The target was a bacterial DNA starvation/stationary phase protection protein.

Target sequence: MTKSPGNNISKKELNTPTDLDPKDVQKVAKALNPLVADLIALWVKTKNYHWHMSGRNFRDYHLMLDDQSEELIATVDPLAERVRKLGAKTITSIGQIAKLQKVQDNDNAQVHPRDMLLDLMEENKKMAHNLREAHSVCEEADDIGGASLLEDYINATERRTWFLFEATRELE

Starting nanobody, numbered sequentially along the chain: EVQLVESGGGLVQAGGSLRLSCVASGITDNIKILAWYRQPPGNERDWVATISDDEPDYADSVKGRFTVSRDNAKNTLYLQMNSLEPEDTATYYCWDIKRNIWGQGTLVTVSS

This is the structural model for those sequences.
């Protein structure tokens, strides 16, 4: 809101041409932008636990979280660009991410390794749910491109949840 | 909003037992993943136990002596502590991992 250039009268518009209804574009952007923020926040949380991992399963857990973090950050640009392809603005700052994220930060560095994975498992489960909610908005708006991205993200998120679940099960 | 309140701490002689409670309020669903941590005087918080989907896990130092359980009807988690040792003296905290909310703690003192 306060980041406008010094000349609002300029004819600069972010309205990428689209055949979609302008009201539907706004609904989709409102659904996708919090997910852009959440994907970045979950990436940070996954890296936090990757950096602070310890214990007898260190190598397995450290490397798994590195893989999951790489997957997470790779989702951000295509989703933010989808918002721009629709003609809406997207995330502009770390402060905006902090206001929009639903991922719960954890500033405690001394967390038991299994608790780290359980926390991430629940965060990924919640992310999959939130991706489904946004998918419904895309479908109602006939945003097939957004829906297609979200379908891929849901599948990848459920795979991360599955790996975290299997890593935390007690089989002995 | 959401609050966790621990209770049941107190002074007990070595070899004795205590049962701690962690009561959650302000939520509409059950706590799925809850952990007990403890902070001995002058030390950092140490992990004690975690329960996820009714599957508990314990620190080696308490295994066999402590038991976690839950009562979903009351949104309450319990920590049964048996065969207490002076080294168990600490403030005990419950932590809702999903919501990242800690209780205020309950003091347990085990005298020799």
């Amino acid at each position: 809101m306060t980041k406008s250039p010094g000349n609002n009268i300029s004819k600069k518009e972010l309205n990428t041409p689209t055949d979609l209804d302008p009201k539907d574009v706004q609904k989709v952007a409102k659904a996708l932008n919090p997910l852009v923020a959440d994907l970045i926040a979950l990436w940070v949380k996954t890296k936090n636990y990757h950096w602070h991992m310890s214990g007898r399963n260190f190598r397995d857990y450290h490397l798994m979280l590195d893989d999951q973090s790489e997957e997470l950050i790779a989702t951000v640009d295509p989703l933010a660009e989808r918002v721009r392809k629709l003609g809406a603005k997207t995330i502009t700052s770390i402060g905006q991410i902090a206001k929009l994220q639903k991922v719960q930060d954890n500033d405690n560095a001394q967390v038991h390794p299994r608790d780290m994975l359980l926390d991430l498992m629940e965060e990924n489960k919640k992310m999959a749910h939130n991706l489904r909610e946004a998918h419904s908005v895309c479908e109602e708006a006939d945003d097939i491109g957004g829906a297609s991205l979200l379908e891929d993200y849901i599948n990848a998120t459920e795979r991360r949840t599955w790996f975290l679940f299997e890593a935390t099960r007690e089989l002995e | 909003e959401v609050q966790l309140v621990e209770s049941g701490g107190g002074l007990v002689q070595a070899g004795g037992s205590l049962r701690l409670s962690c009561v959650a309020s302000g939520i509409t669903d059950n706590i799925k993943i809850l952990a007990w941590y403890r902070q001995p005087p002058g030390n950092e918080r140490d992990w004690v136990a975690t329960i996820s989907d009714d599957e508990p896990d314990y620190a080696d130092s308490v295994k066999g002596r402590f038991t976690v359980s839950r009562d979903n009807a009351k949104n309450t988690l319990y920590l049964q502590m048996n065969s207490l040792e002076p080294e168990d003296t600490a403030t005990y905290y419950c932590w809702d991992i999903k919501r990242n909310i800690w209780g205020q703690g309950t003091l347990v003192t085990v005298s020799s």

All structures and binding effects described here were inferred by computation, and none was observed in an experiment.

## Asn100Lys

The Asn100Lys mutant was predicted to interact far more weakly than its parent, the starting nanobody. Asn100, in CDR3, had hydrogen-bonded to the backbone of target Asp105 and rested against Asn106 in the same loop. With lysine, the complex could not be modelled reliably. A short amide may have suited this loop better than a long, charged chain. Asn100 was retained.

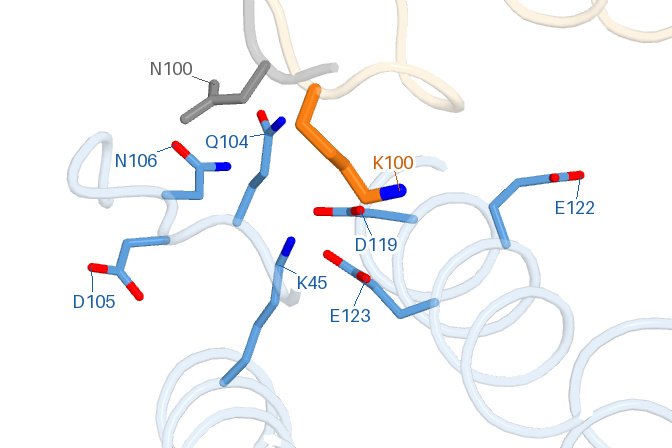
Asn100Lys near target Gln104, Asp105 and Asn106, with the old side chain in gray, the new one in orange and target residues in blue. The close-ups each come from a single predicted structure, whose polar contacts are dashed; the text follows the consensus of the predictions, so the two can differ.

## Ile33Tyr

Ile33Tyr registered a rise in predicted affinity. In CDR1, isoleucine had lain against Leu118 and Glu122 on a target helix. Tyrosine kept both contacts and reached Met121, while binder Ser52 gained a hydrogen bond to target Arg114. The larger ring probably covered more of the helix's nonpolar surface. This mutant became the parent.

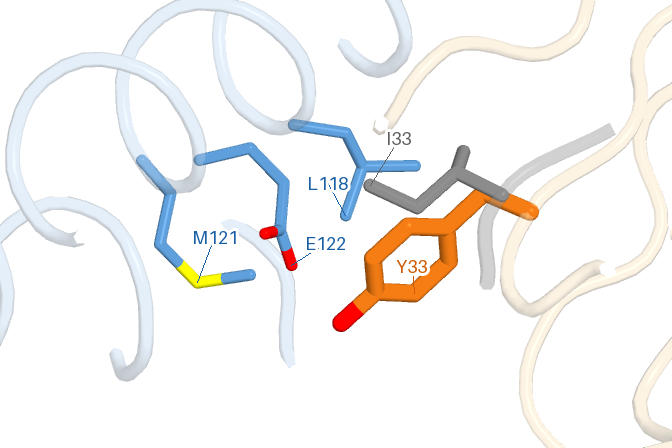
Ile33Tyr beside target Leu118, Met121 and Glu122.

## Ile97Asn

For predicted binding, Ile97Asn was severely detrimental. Ile97, in CDR3, had fitted against target Asp115, Leu118 and Asp119, whereas the asparagine mutant yielded no dependable binding geometry. Despite the nearby acids, the site seemed to favor a compact hydrocarbon over an amide, which is costly to strip of water. Isoleucine stayed.

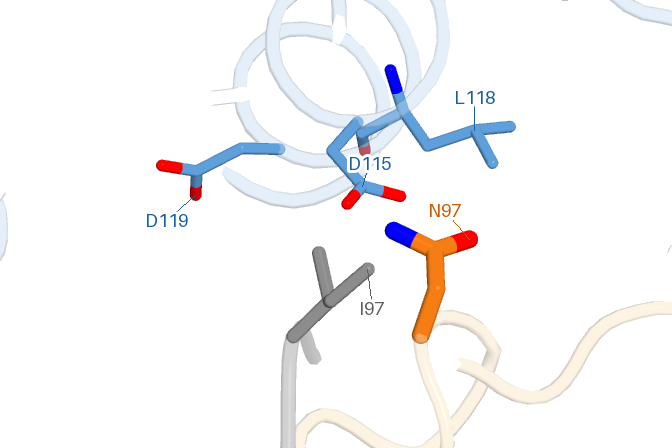
Ile97Asn with target Asp115, Leu118 and Asp119.

## Ser52Tyr

Ser52Tyr raised computed affinity above that of the parent. The CDR2 serine had offered only its hydrogen bond to target Arg114. Tyrosine lay against Arg114 and Leu118 and hydrogen-bonded to Asp115, plausibly profiting from both a broad ring and a polar tip. Binder Glu55 also formed a salt bridge with target Arg114, and binder Lys32 no longer sat near the like charge of target Lys125. Tyr52 was carried forward alongside Tyr33.

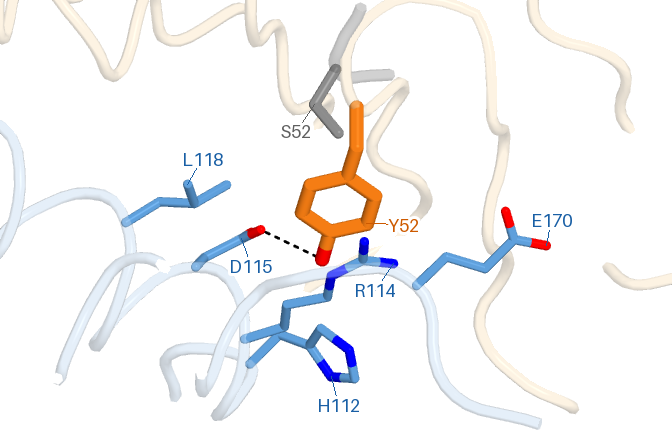
Ser52Tyr among target Arg114, Asp115 and Leu118.

## Trp95Arg

The modelled interaction lost much of its strength with Trp95Arg. The CDR3 tryptophan had contacted target Val111 and Asp119. Arginine might in principle have paired with the aspartate, but no trustworthy arrangement of the complex emerged. The flat indole was probably needed to cover the valine, and the parent kept it.

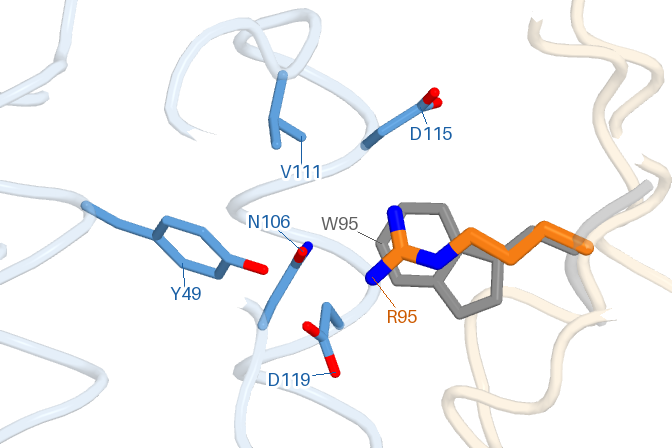
Trp95Arg laid onto the parent's pose, near target Val111, Asp115 and Asp119.

## Tyr33Gly

Tyr33Gly showed a steep fall in predicted affinity. Tyrosine had covered target Leu118 and Met121, while glycine made no lasting contact. Binder Tyr52 moved from target Arg114 and Asp115 toward Met121 and Glu122, and binder Lys32 again approached target Lys125. The rearrangement apparently could not replace the nonpolar bulk lost at position 33, so the substitution was dropped.

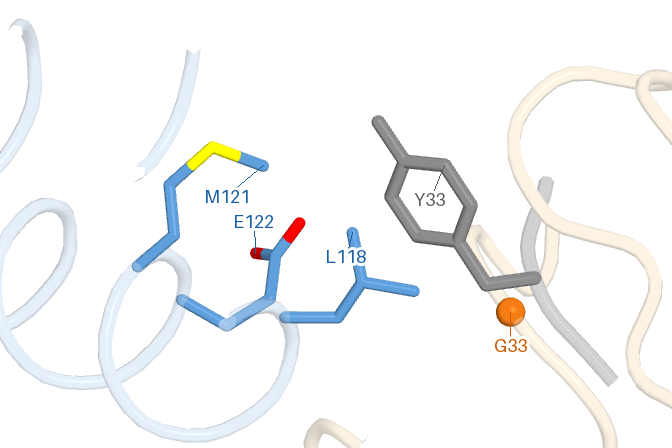
Tyr33Gly opposite target Leu118, Met121 and Glu122.

## Lys98Arg

Lys98Arg was strongly unfavorable for predicted binding. The CDR3 lysine had leaned on target Glu122, with a backbone hydrogen bond to target Lys126. Arginine only grazed target Gln104 and Glu122, and the nanobody shifted, separating binder Tyr37, Arg45 and Tyr52 from target Val111, Asn108 and Arg114, respectively. In this parent, arginine seemed to disturb the fit without finding a salt bridge in return. Lysine was kept.

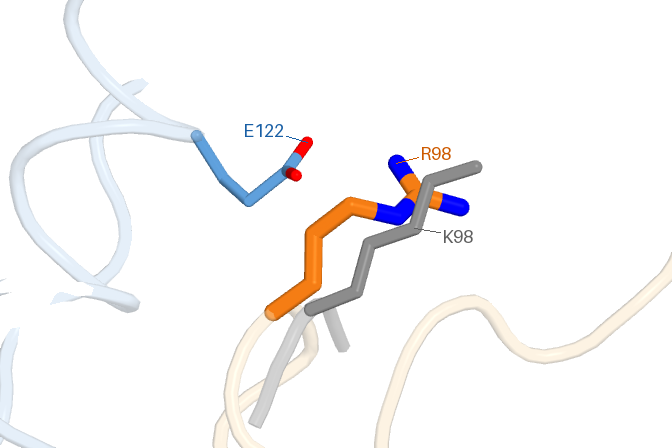
Lys98Arg near target Glu122, with the parent laid onto the new pose.

## Tyr52Phe

With Tyr52Phe, computed affinity fell below the parent's. Phenylalanine still touched target Arg114 but lost the Leu118 contact and, lacking a hydroxyl, the hydrogen bond to Asp115. The salt bridge from binder Glu55 to target Arg114 also disappeared. New CDR3 contacts did not compensate, suggesting that the hydroxyl helped to seat the ring. The parent was unchanged.

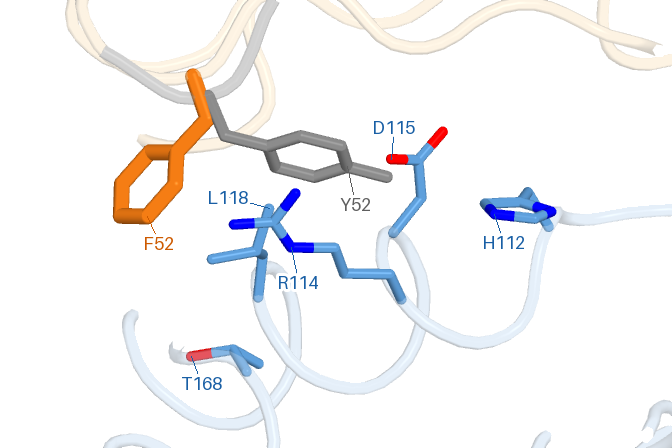
Tyr52Phe with target Arg114, Asp115 and Leu118.

## Tyr52Asn

The Tyr52Asn mutant was predicted to bind much more weakly than the parent. Asparagine remained against target Arg114 but engaged neither Leu118 nor Asp115. Although able to form hydrogen bonds, it was probably too short and polar to stand in for the ring, and it was not adopted.

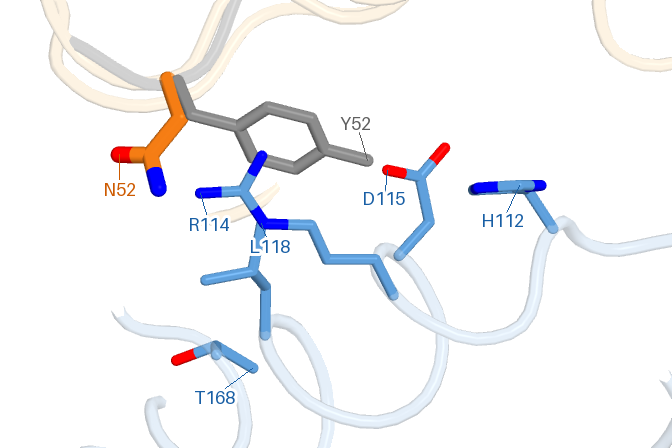
Tyr52Asn beside target Arg114, Asp115 and Leu118.

## Tyr52Met

Tyr52Met registered a drop in predicted affinity. Methionine preserved the contact with target Leu118 but gave up Arg114 and Asp115, and binder Glu55 lost its salt bridge. Like phenylalanine, it cost less than asparagine, which suggested that nonpolar bulk supplied part of tyrosine's contribution. Tyrosine remained.

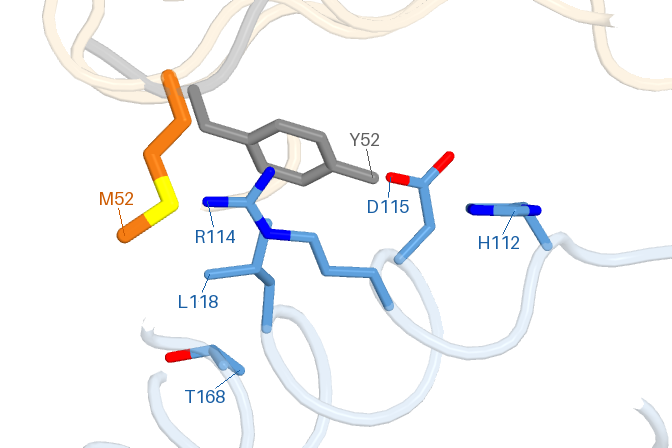
Tyr52Met near target Arg114, Asp115 and Leu118.

## Asp57Gly

For modelled binding, Asp57Gly was detrimental. The CDR2 aspartate had only brushed target His112, and glycine made no persistent contact, so direct interactions explained little. The salt bridge between binder Glu55 and target Arg114 was lost, perhaps because glycine loosened the loop. Asp57 was retained.

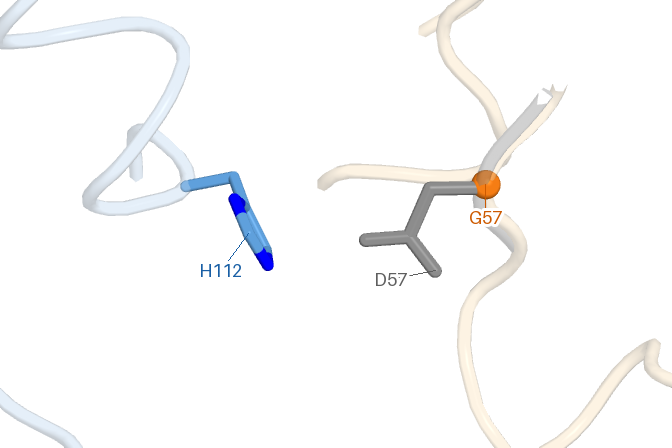
Asp57Gly next to target His112.

## Tyr52Arg

Tyr52Arg lowered computed affinity sharply. Arginine kept contact with target Arg114 and Leu118, extended to Thr168 and Arg169, and hydrogen-bonded to Thr168. However, it lost the bond to Asp115 and placed a positive charge beside Arg114. Repulsion and the cost of burying that charge probably outweighed the wider contact. The parent again kept Tyr52.

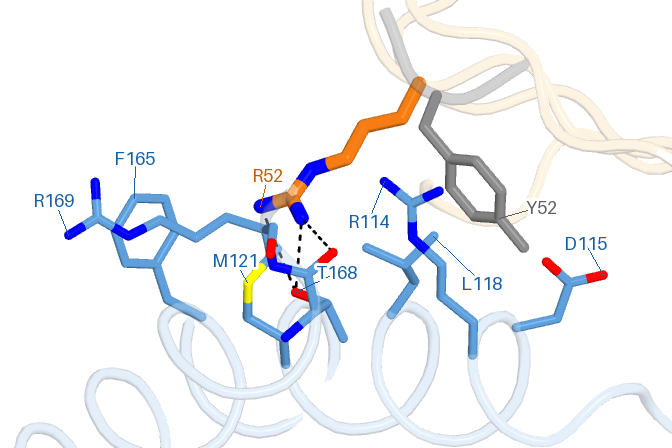
Tyr52Arg among target Arg114, Leu118, Thr168 and Arg169.

## Lys98Trp

The interaction of the Lys98Trp mutant was predicted to be far weaker than the parent's. Lysine had lain along target Glu122, with a backbone hydrogen bond to Lys126, but tryptophan left the binding mode unresolved. A rigid, neutral ring was presumably ill matched to this charged stretch of helix, and it was discarded.

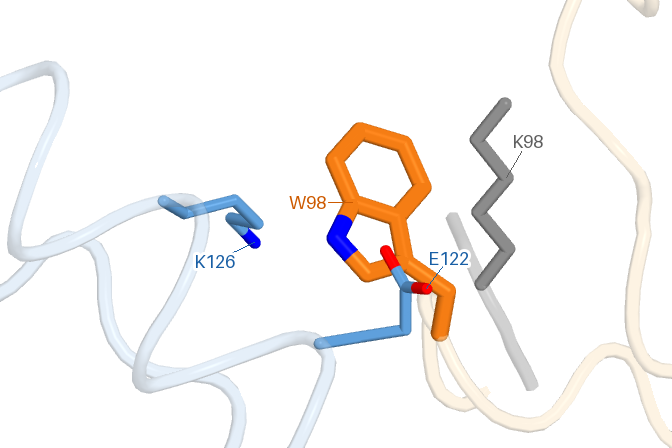
Lys98Trp with target Glu122 and Lys126.

## Tyr33Leu, Asp54Gly and Lys98Arg

Together, Tyr33Leu, Asp54Gly and Lys98Arg registered a gain in predicted affinity. The nanobody shifted on the target. Leu33 kept tyrosine's contact with target Leu118 and exchanged Met121 for Asp119, while binder Tyr52 left target Arg114 and reached Met121. Position 54, in CDR2, had no stable target contact before or after.

Arg98 lay against target Glu122, as lysine had, and now formed salt bridges with Asp119 and Glu123, although the target's positive Lys45 and Lys126 were close. Binder Lys32 paired with target Glu122 while also nearing Lys125. Because Lys98Arg alone had fared badly, one or both accompanying substitutions presumably allowed arginine to reach the acids, but their separate roles could not be assigned. The triple mutant became the parent.

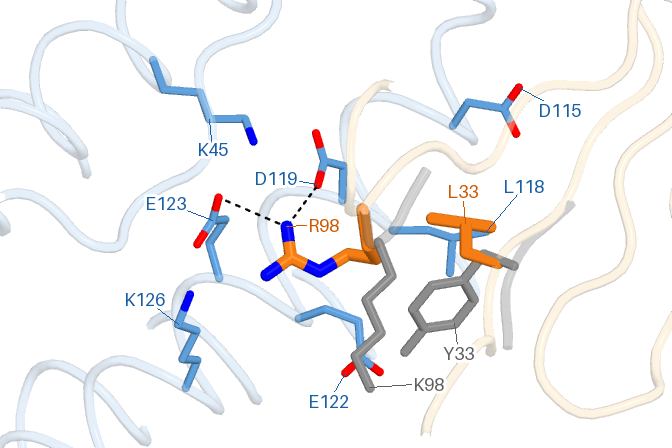
Tyr33Leu and Lys98Arg with target Leu118, Asp119, Glu122 and Glu123, the previous parent laid onto the new pose.

## Ile97Tyr

Ile97Tyr was highly detrimental to predicted binding. Isoleucine had contacted target Asp115 and Asp119. Tyrosine turned from Asp119 toward Val111 and hydrogen-bonded to Asp115, while binder Tyr37 lost its own bond to that aspartate. Binder Arg98 fitted less closely against target Asp119, and binder Asn100 lost a hydrogen bond to target Asn108. The ring apparently displaced useful neighbors, so the compact isoleucine stayed.

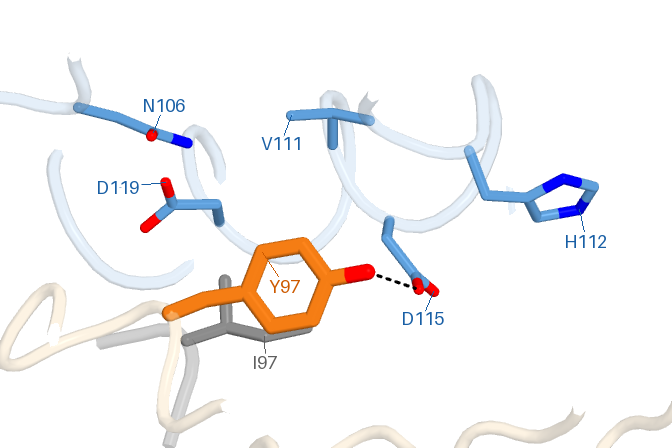
Ile97Tyr near target Val111, Asp115 and Asp119.

## Arg98Lys

The reversion Arg98Lys left computed affinity far below the parent's. Lysine lost the salt bridges to target Asp119 and Glu123, settling against Gln104 while remaining near the like charge of Lys126. Binder Asn100 and Trp102 also lost contact with target Asn108. This isolated arginine as important in the new background, probably because its broad guanidinium group could span acids that lysine did not engage. Arg98 was retained.

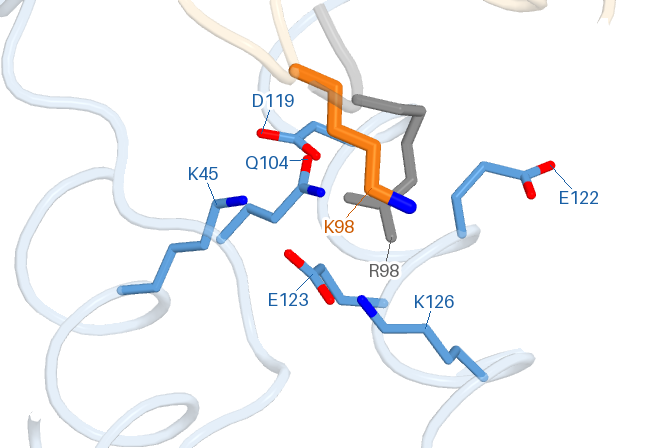
Arg98Lys with target Gln104, Asp119, Glu123 and Lys126.

## What the predictions favored

The best design carried Ile33Leu, Ser52Tyr, Asp54Gly and Lys98Arg relative to the start. It was predicted to bind far better than the starting nanobody, with a confidently modelled interface.

Final sequence: EVQLVESGGGLVQAGGSLRLSCVASGITDNIKLLAWYRQPPGNERDWVATIYDGEPDYADSVKGRFTVSRDNAKNTLYLQMNSLEPEDTATYYCWDIRRNIWGQGTLVTVSS

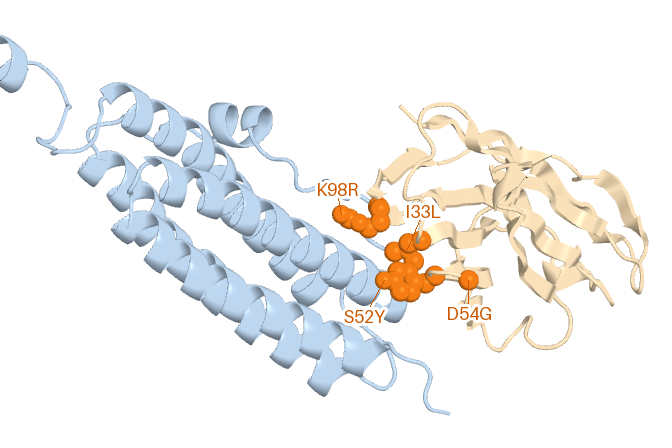
The final complex, with the target in pale blue, the binder in pale orange and side chains that differ from the start as orange spheres.

The predictions favored covering target Leu118 and Met121 with nonpolar bulk while pairing the surrounding acids. Binder position 33 needed a substantial, largely hydrophobic side chain. At position 52, tyrosine surpassed every alternative tried, and in the final model it lay across target Leu118 and Met121 and hydrogen-bonded to Glu122. Binder Lys32 also paired with Glu122, and Arg98 with Asp119 and Glu123, although arginine was favored only in the design containing Leu33 and Gly54.

The models also favored keeping the binder's compact Ile97 against target Asp115 and Asp119, aromatic Trp95 against Val111, the Asn100 amide along the loop from Gln104 to Asn108, and acidic Asp57, which finally formed a salt bridge with Arg114. Binder Tyr37, Trp47 and Thr50 engaged target His112 and Asp115 in both the starting and final designs but were never varied.

The predictions disfavored glycine at binder positions 33 and 57, positive charge at 52, 95 or 100, an amide or a large ring at 97, and tryptophan at 98. Extra contacts were no advantage when they brought like charges together or came at the expense of neighboring interactions.